Fitting a nanobody to a PepSY domain

A protein surface that mixes acidic side chains, hydrophobic patches and exposed backbone poses a chemical problem: a binder must cover the nonpolar parts while compensating each polar group it strips of water. The site on this target, a PepSY domain-containing protein from Alphaproteobacteria, was such a surface. All structures and binding outcomes here were computed, and none was measured in an assay.

Target sequence: MRKSLAILFLFATLGATGLARADEDDCTVPMAQWQPREAVQRVAAEQGVTVRRIKIDDGCYQINGRDASGRKVEIKVNPQTLEVIDIEYDD

Starting nanobody: QVQLVESGGGLVQAGDSLRLSCAASGRTSALLQVGWFRQAPGKERERVASIRILAGTIDYADSVKGRFTISRDNAKRTLYLQMNTLKPEDTAVYYCAAGRGSGYDYWGQGTQVTVSS

This is the structural model for those sequences.
């Protein structure tokens, strides 16, 4: 299953394989391979995000904070690679 | 999965302007940065202009400052490069690129820009 922001009427793709099925929105990383929360704090700082909270959601890190313009933002991050999975704004 | 498609390249004369477009599709909500790169024959690919989306910062290569402008239209999911006062040394294949982390993970196929004197 794939979530797209605005216009998603053309393509849906399936996740990959493995023990747990890997979707683009899911984190399937064993806990032993997770980066520490401090690494996630650094990712947020590099992006100009002011962090209010880092939590675990759907097997991923989720940053709750504000972007450089002050908009409330939720950022889902892969806990091993630290790649961003999704960015949602609170409106 | 993000797909990027460039358009707007062509053959122009020195001093002319061109606007490149990059249409993005797929999961664009995870992108942290977008940009334009170029590669001239026999040279390494170089960054031309980039936007860091959450930080709101724009960076340009020194060789294009004051002549090129990067912009984006979020509603159309399109990245633009306005290229003014083109020079023969701007001749290259121009690539749209985007990334979810510290680098660029997604690349278009490129569009040729040729500037003749």
């Amino acid at each position: 299953m794939r979530k797209s922001l605005a216009i998603l009427f053309l393509f849906a793709t399936l996740g990959a394989t493995g023990l747990a099925r890997a979707d683009e929105d899911d984190c399937t990383v064993p806990m032993a391979q997770w980066q520490p929360r401090e690494a996630v704090q650094r990712v947020a700082a590099e992006q100009g995000v002011t962090v209010r909270r880092i939590k675990i959601d759907d097997g991923c890190y989720q940053i709750n904070g504000r972007d450089a313009s002050g908009r409330k933002v939720e950022i889902k991050v892969n806990p091993q690679t630290l790649e961003v999975i999704d960015i949602e704004y609170d409106d | 999965q993000v797909q990027l498609v460039e358009s707007g390249g062509g053959l122009v004369q020195a001093g002319d302007s061109l606007r490149l477009s990059c249409a993005a599709s797929g999961r664009t909500s995870a992108l942290l940065q977008v940009g334009w790169f170029r590669q001239a024959p026999g040279k390494e690919r170089e960054r031309v202009a980039s936007i860091r989306i959450l930080a709101g910062t724009i960076d340009y290569a020194d060789s294009v400052k004051g002549r090129f402008t990067i912009s984006r239209d979020n509603a159309k999911r399109t990245l633009y490069l306005q290229m003014n006062t083109l020079k023969p040394e701007d001749t290259a294949v121009y690539y749209c690129a985007a990334g979810r982390g510290s680098g660029y993970d997604y690349w278009g196929q490129g569009t040729q820009v040729t500037v003749s004197s």

Numbering ran sequentially along each chain, without an antibody scheme. In the nanobody's first binding loop, CDR1, Arg27 formed salt bridges with target Asp25 and Asp86, Ser29 hydrogen-bonded to that same Asp86, and Ala30 and Leu32 lay against target Val84. In CDR2, Leu54 nestled against target Gln47, Val49 and Ile87, while in CDR3, Arg100 paired its backbone with that of target Val84. Each step altered the baseline, the best design up to that point.

In the first step, changing tyrosine 104 to tryptophan made the nanobody superior to the baseline in predicted binding. Neither ring at this CDR3 position kept a lasting contact with the target, and binder Ala30 lost its contact with target Val84, so the contacts did not explain the gain. Trp104 was carried forward.

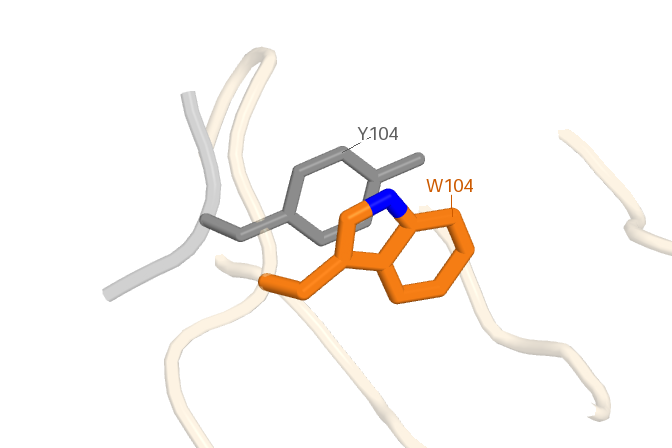
Tyrosine 104 to tryptophan, with the old side chain gray and the new one orange; target residues, blue in close-ups, were too distant to draw. Throughout, dashed lines are the polar contacts of just the one model drawn; some don't hold up in repeat predictions, and the text doesn't count them.

When arginine 27 to histidine, serine 29 to aspartate and leucine 32 to aspartate were introduced together, predicted binding was greatly weakened. The variant could not be placed reliably on the target. Arg27 had paired with target Glu24, Asp25 and Asp86, so removing its charge while adding carboxylates to CDR1 plausibly turned attraction into repulsion. The baseline stood.

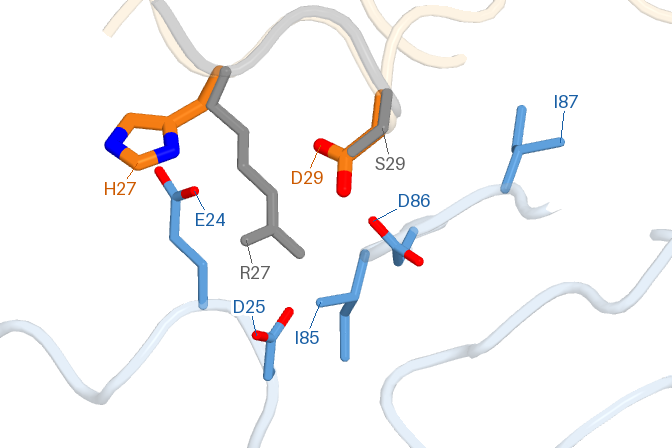
Arginine 27 to histidine and serine 29 to aspartate, laid onto the earlier pose near target Glu24, Asp25 and Asp86.

Versus the baseline, the variant with serine 29 to arginine and alanine 30 to asparagine was predicted to be the stronger binder. Where Ser29 had offered a hydrogen bond, Arg29 lay along target Asp86 and formed a salt bridge, preserving the backbone bond to target Ile87. Asn30 rested on target Ile85 as alanine had. The charge pair was a likely explanation, though neither substitution was tested alone. Both were kept.

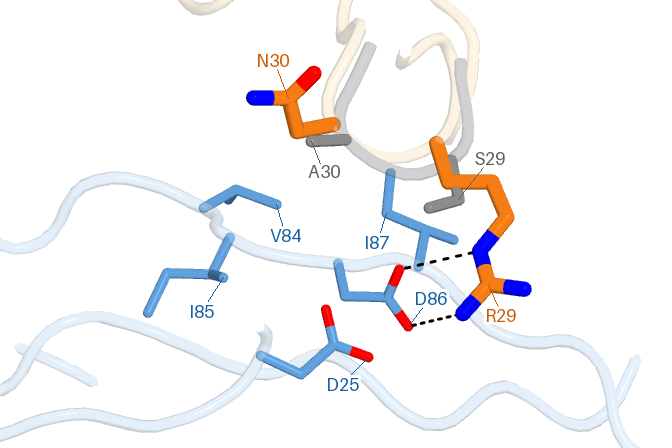
Serine 29 to arginine and alanine 30 to asparagine, beside target Ile85, Asp86 and Ile87.

In terms of computed binding, leucine 31 to isoleucine, glycine 101 to asparagine and serine 102 to glycine together lifted the design above the baseline. Binder position 31 still only grazed target Ile87, and position 102 remained unengaged. Unlike glycine, Asn101 reached target Glu83 and Val84 and hydrogen-bonded to the latter's backbone, while binder Arg27 regained a salt bridge to target Asp86. The credit could not be divided, and all three substitutions entered the baseline.

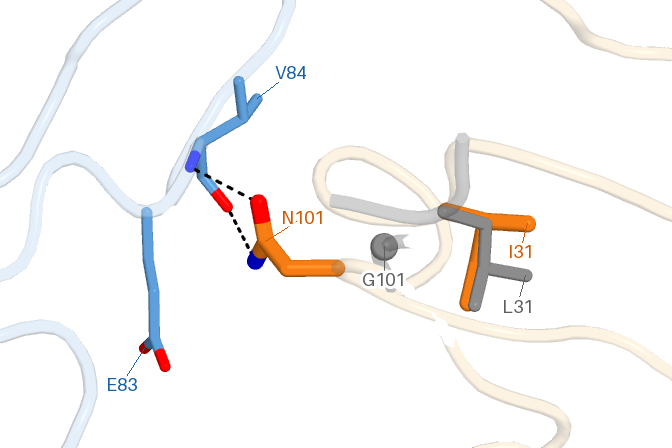
Glycine 101 to asparagine and leucine 31 to isoleucine, with target Glu83 and Val84.

When the next step introduced arginine 27 to leucine, leucine 32 to isoleucine and alanine 55 to serine, modelled binding fell sharply. No dependable complex emerged, and the variant was dropped. Leucine could not replace the salt bridges of Arg27, a plausible cause, but the other substitutions might also have disturbed the contact of Leu32 with target Val84 or the backbone bond of Ala55 with target Gln47.

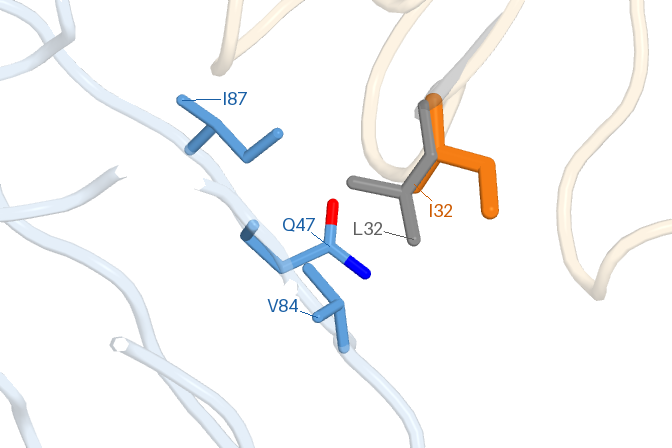
Leucine 32 to isoleucine, near target Gln47, Val84 and Ile87.

Against the baseline, the isoleucine 53 to lysine variant was expected to be the weaker binder. This CDR2 residue had only brushed target Tyr89, and lysine brushed target Ile87 as well without finding an acidic partner. Positive charge apparently offered little beside these uncharged residues, though such faint contacts did not fully explain the loss. Ile53 stayed.

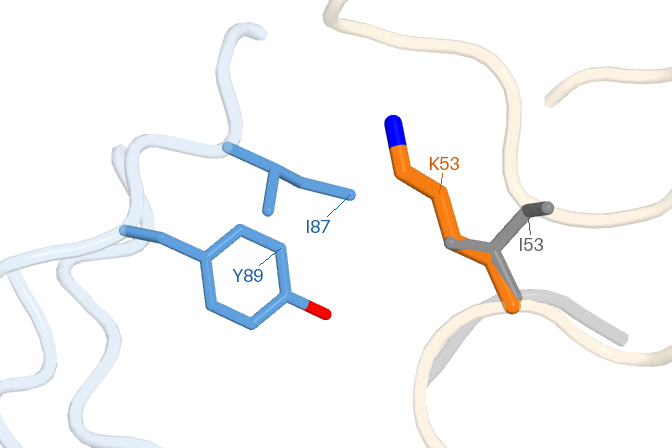
Isoleucine 53 to lysine, beside target Ile87 and Tyr89.

In predicted binding, isoleucine 53 to valine left the nanobody on par with the baseline. Valine made the same glancing contact with target Tyr89. Taken with the lysine result, this suggested that a branched, nonpolar side chain suited the position and that one methylene group mattered little. The baseline kept isoleucine.

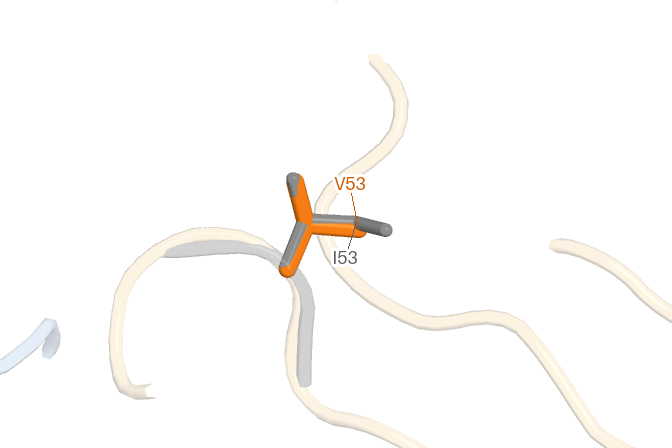
Isoleucine 53 to valine, with no target residue near enough to draw.

When asparagine 101 to arginine was introduced, computed binding improved. Asparagine had engaged target Glu83 and Val84, whereas the longer arginine reached the target's helix, lying against Val43 and forming a salt bridge with Glu46. It also hydrogen-bonded to the backbone of target Leu82. A nonpolar stem with a charged tip seemed to suit this mixed patch, even though binder Leu54 lost contact with target Ile75. Arg101 joined the baseline.

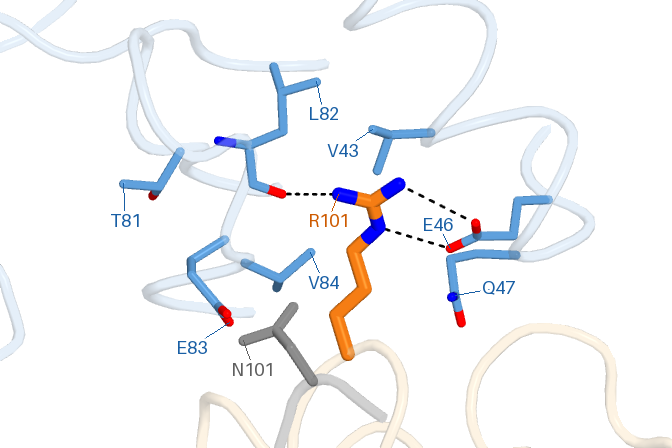
Asparagine 101 to arginine, among target Val43, Glu46, Leu82, Glu83 and Val84.

Versus this baseline, the arginine 101 to tyrosine variant was predicted to bind more weakly. Tyrosine still covered target Val43, but it traded the salt bridge with target Glu46 for a hydrogen bond and gave up the bond to target Leu82. Binder Leu32 also lost contact with target Gln47. Bulk and a neutral donor apparently could not stand in for the charged group, so Arg101 remained.

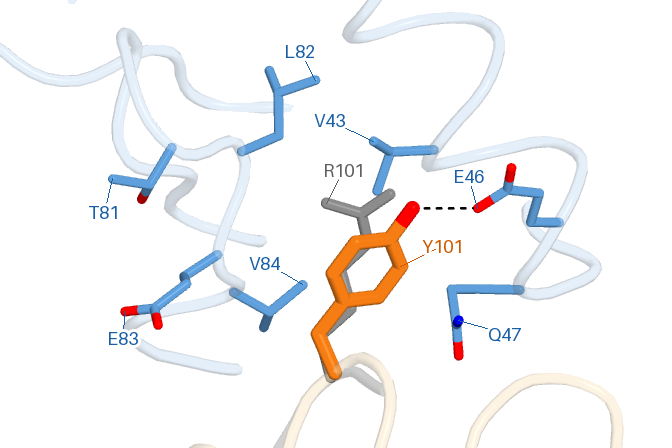
Arginine 101 to tyrosine, near target Val43, Glu46 and Leu82.

For binding the target, arginine 27 to asparagine with leucine 54 to isoleucine gave a design modelled as inferior to the baseline. Asn27 held none of arginine's salt bridges or its bond to the backbone of target Ile85. Ile54 kept target Val49 and Ile87 while exchanging Gln47 for Asp67 and Ile75. The lost charge pairs seemed the likelier cause, although the step did not separate the two substitutions. Neither was kept.

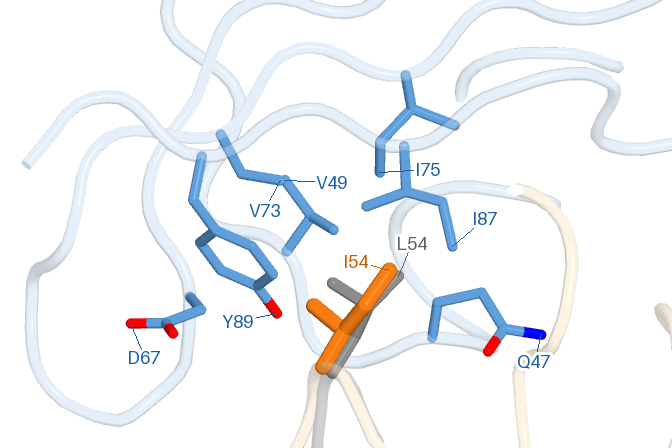
Leucine 54 to isoleucine, among target Gln47, Val49, Asp67, Ile75 and Ile87.

When arginine 29 to alanine, asparagine 30 to alanine and arginine 101 to glycine were combined, predicted binding became much weaker. Ala29 retained only the backbone bond to target Ile87, Gly101 no longer engaged the target, and binder Arg27 lost its links to target Ile85 and Asp86. Ala30 added contact with target Val84, presumably too little to offset the missing salt bridges. The baseline was unchanged.

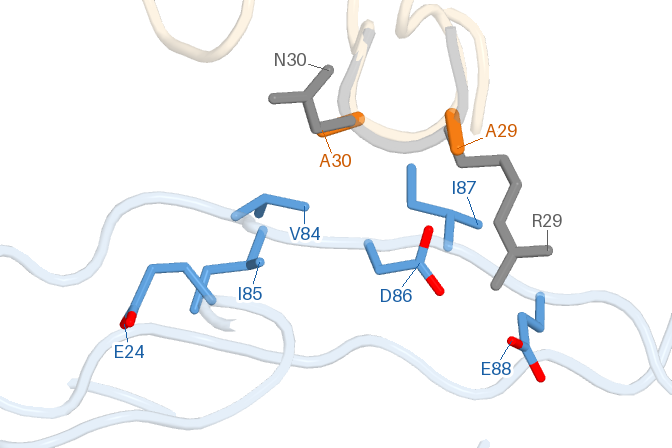
Arginine 29 to alanine and asparagine 30 to alanine, beside target Val84, Ile85, Asp86 and Ile87.

Compared with the baseline, the variant carrying isoleucine 31 to methionine, leucine 32 to asparagine and leucine 54 to phenylalanine was expected to be a far weaker binder. Its placement was too uncertain to assign contacts. Both leucines had covered largely nonpolar surface around target Gln47, so a polar amide at one position and a bulky ring at the other may have spoiled the fit. The variant was set aside.

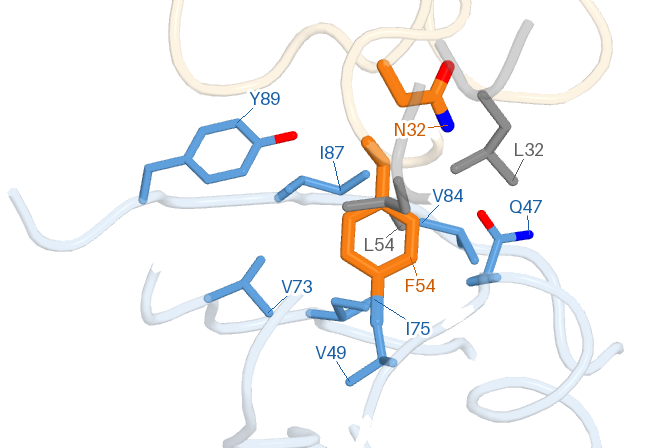
Leucine 54 to phenylalanine and leucine 32 to asparagine, near target Gln47, Val49, Val84 and Ile87.

In modelled binding, arginine 27 to histidine with leucine 54 to glutamate put the nanobody far below the baseline. No convincing bound arrangement was found. Histidine, shorter and mostly neutral, was probably a poor partner for the target's acidic cluster, and glutamate would have brought a charge against target Val49 and Ile87. Either could have been responsible, and both were discarded.

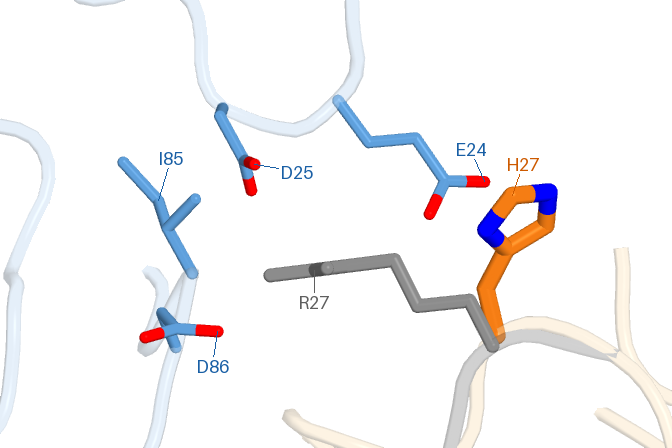
Arginine 27 to histidine, laid onto the earlier pose beside target Glu24, Asp25, Ile85 and Asp86.

When arginine 27 to methionine, asparagine 30 to arginine and leucine 54 to phenylalanine were introduced, computed binding dropped steeply. The geometry of the complex was left unresolved. CDR1 kept its net charge, which hinted that the location of the arginine mattered, but crowding by Phe54 or a poor fit of Arg30 against target Ile85 could also have explained the loss. The baseline held.

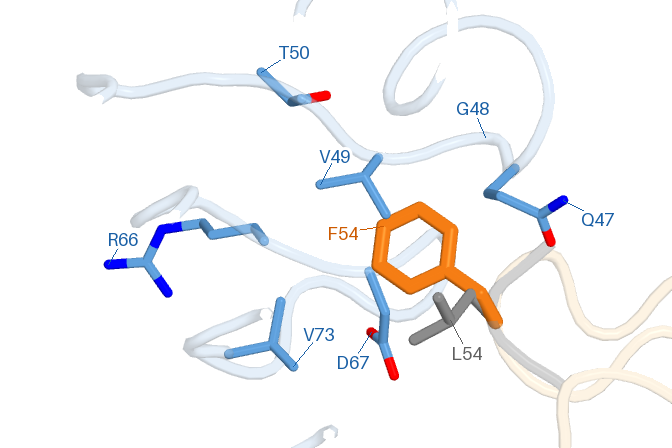
Leucine 54 to phenylalanine, laid onto the earlier pose near target Gln47, Val49, Asp67 and Val73.

Versus the baseline, the variant with arginine 29 to glutamate, leucine 32 to glycine and leucine 54 to methionine was predicted to bind far more weakly. It yielded no trustworthy complex and was not kept. Judging from the old contacts, Glu29 would have faced the like charge of target Asp86, Gly32 would have uncovered target Val84, and Met54 would have altered the fit against target Val49.

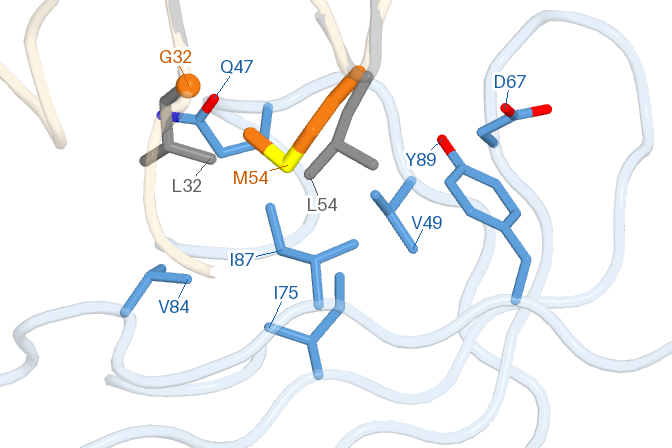
Leucine 54 to methionine and leucine 32 to glycine, laid onto the earlier pose near target Gln47, Val49, Val84 and Ile87.

In terms of expected binding, arginine 29 to threonine, asparagine 30 to serine and arginine 101 to tyrosine made the design much inferior to the baseline. Ser30 still rested on target Ile85, while Thr29 and Tyr101 hydrogen-bonded to target Asp86 and Glu46, respectively. Both acids thus kept a partner, suggesting that neutral hydrogen bonds were poor replacements for salt bridges here. None of these substitutions was retained.

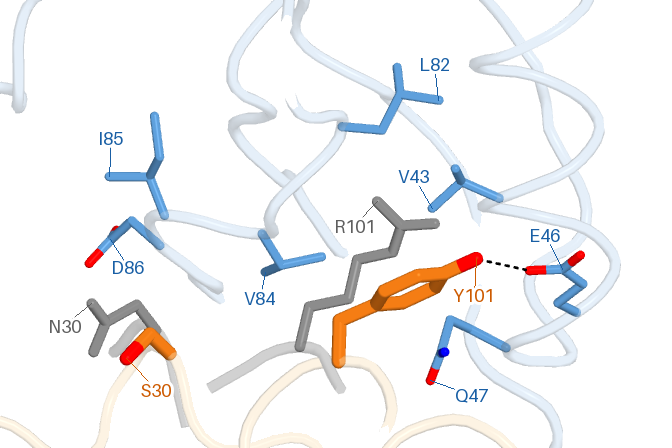
Arginine 101 to tyrosine and asparagine 30 to serine, with target Val43, Glu46, Ile85 and Asp86.

The best design overall was the baseline established by asparagine 101 to arginine. It differed from the start in carrying Arg29, Asn30, Ile31, Arg101, Gly102 and Trp104, and it was predicted to bind far better, through a confidently modelled interface.

Final nanobody: QVQLVESGGGLVQAGDSLRLSCAASGRTRNILQVGWFRQAPGKERERVASIRILAGTIDYADSVKGRFTISRDNAKRTLYLQMNTLKPEDTAVYYCAAGRRGGWDYWGQGTQVTVSS

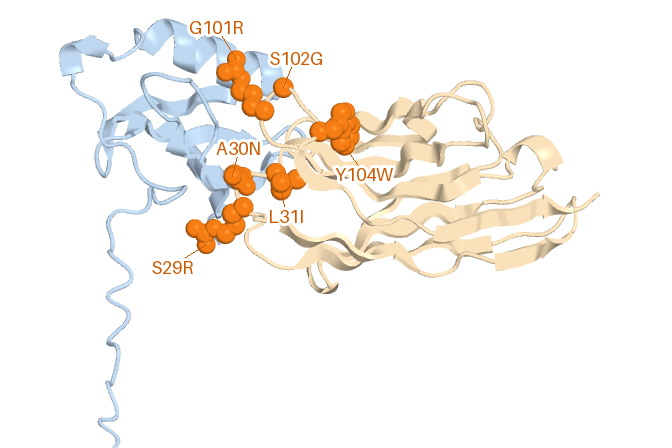
The whole final complex, with the target pale blue, the binder pale orange and the side chains that differ from the start as orange spheres.

The predictions favored long, positively charged side chains placed where each could reach an acid: binder Arg27 at target Glu24, Asp25 and Asp86, Arg29 at target Asp86, and Arg101 at target Glu46, with its stem against target Val43. They also favored keeping binder Leu32 over target Val84 and Leu54 against target Val49 and Ile87, although these leucines, like Arg27 and Arg29, were only ever changed in combinations. Binder Asn30 against target Ile85 and backbone hydrogen bonds from binder positions 29, 54 and 55 completed the interface. The changes to avoid, by these predictions, were neutral replacements for the three arginines, combinations that brought acids into the contact loops or replaced those leucines, and a lysine at position 53, where the charge found no partner.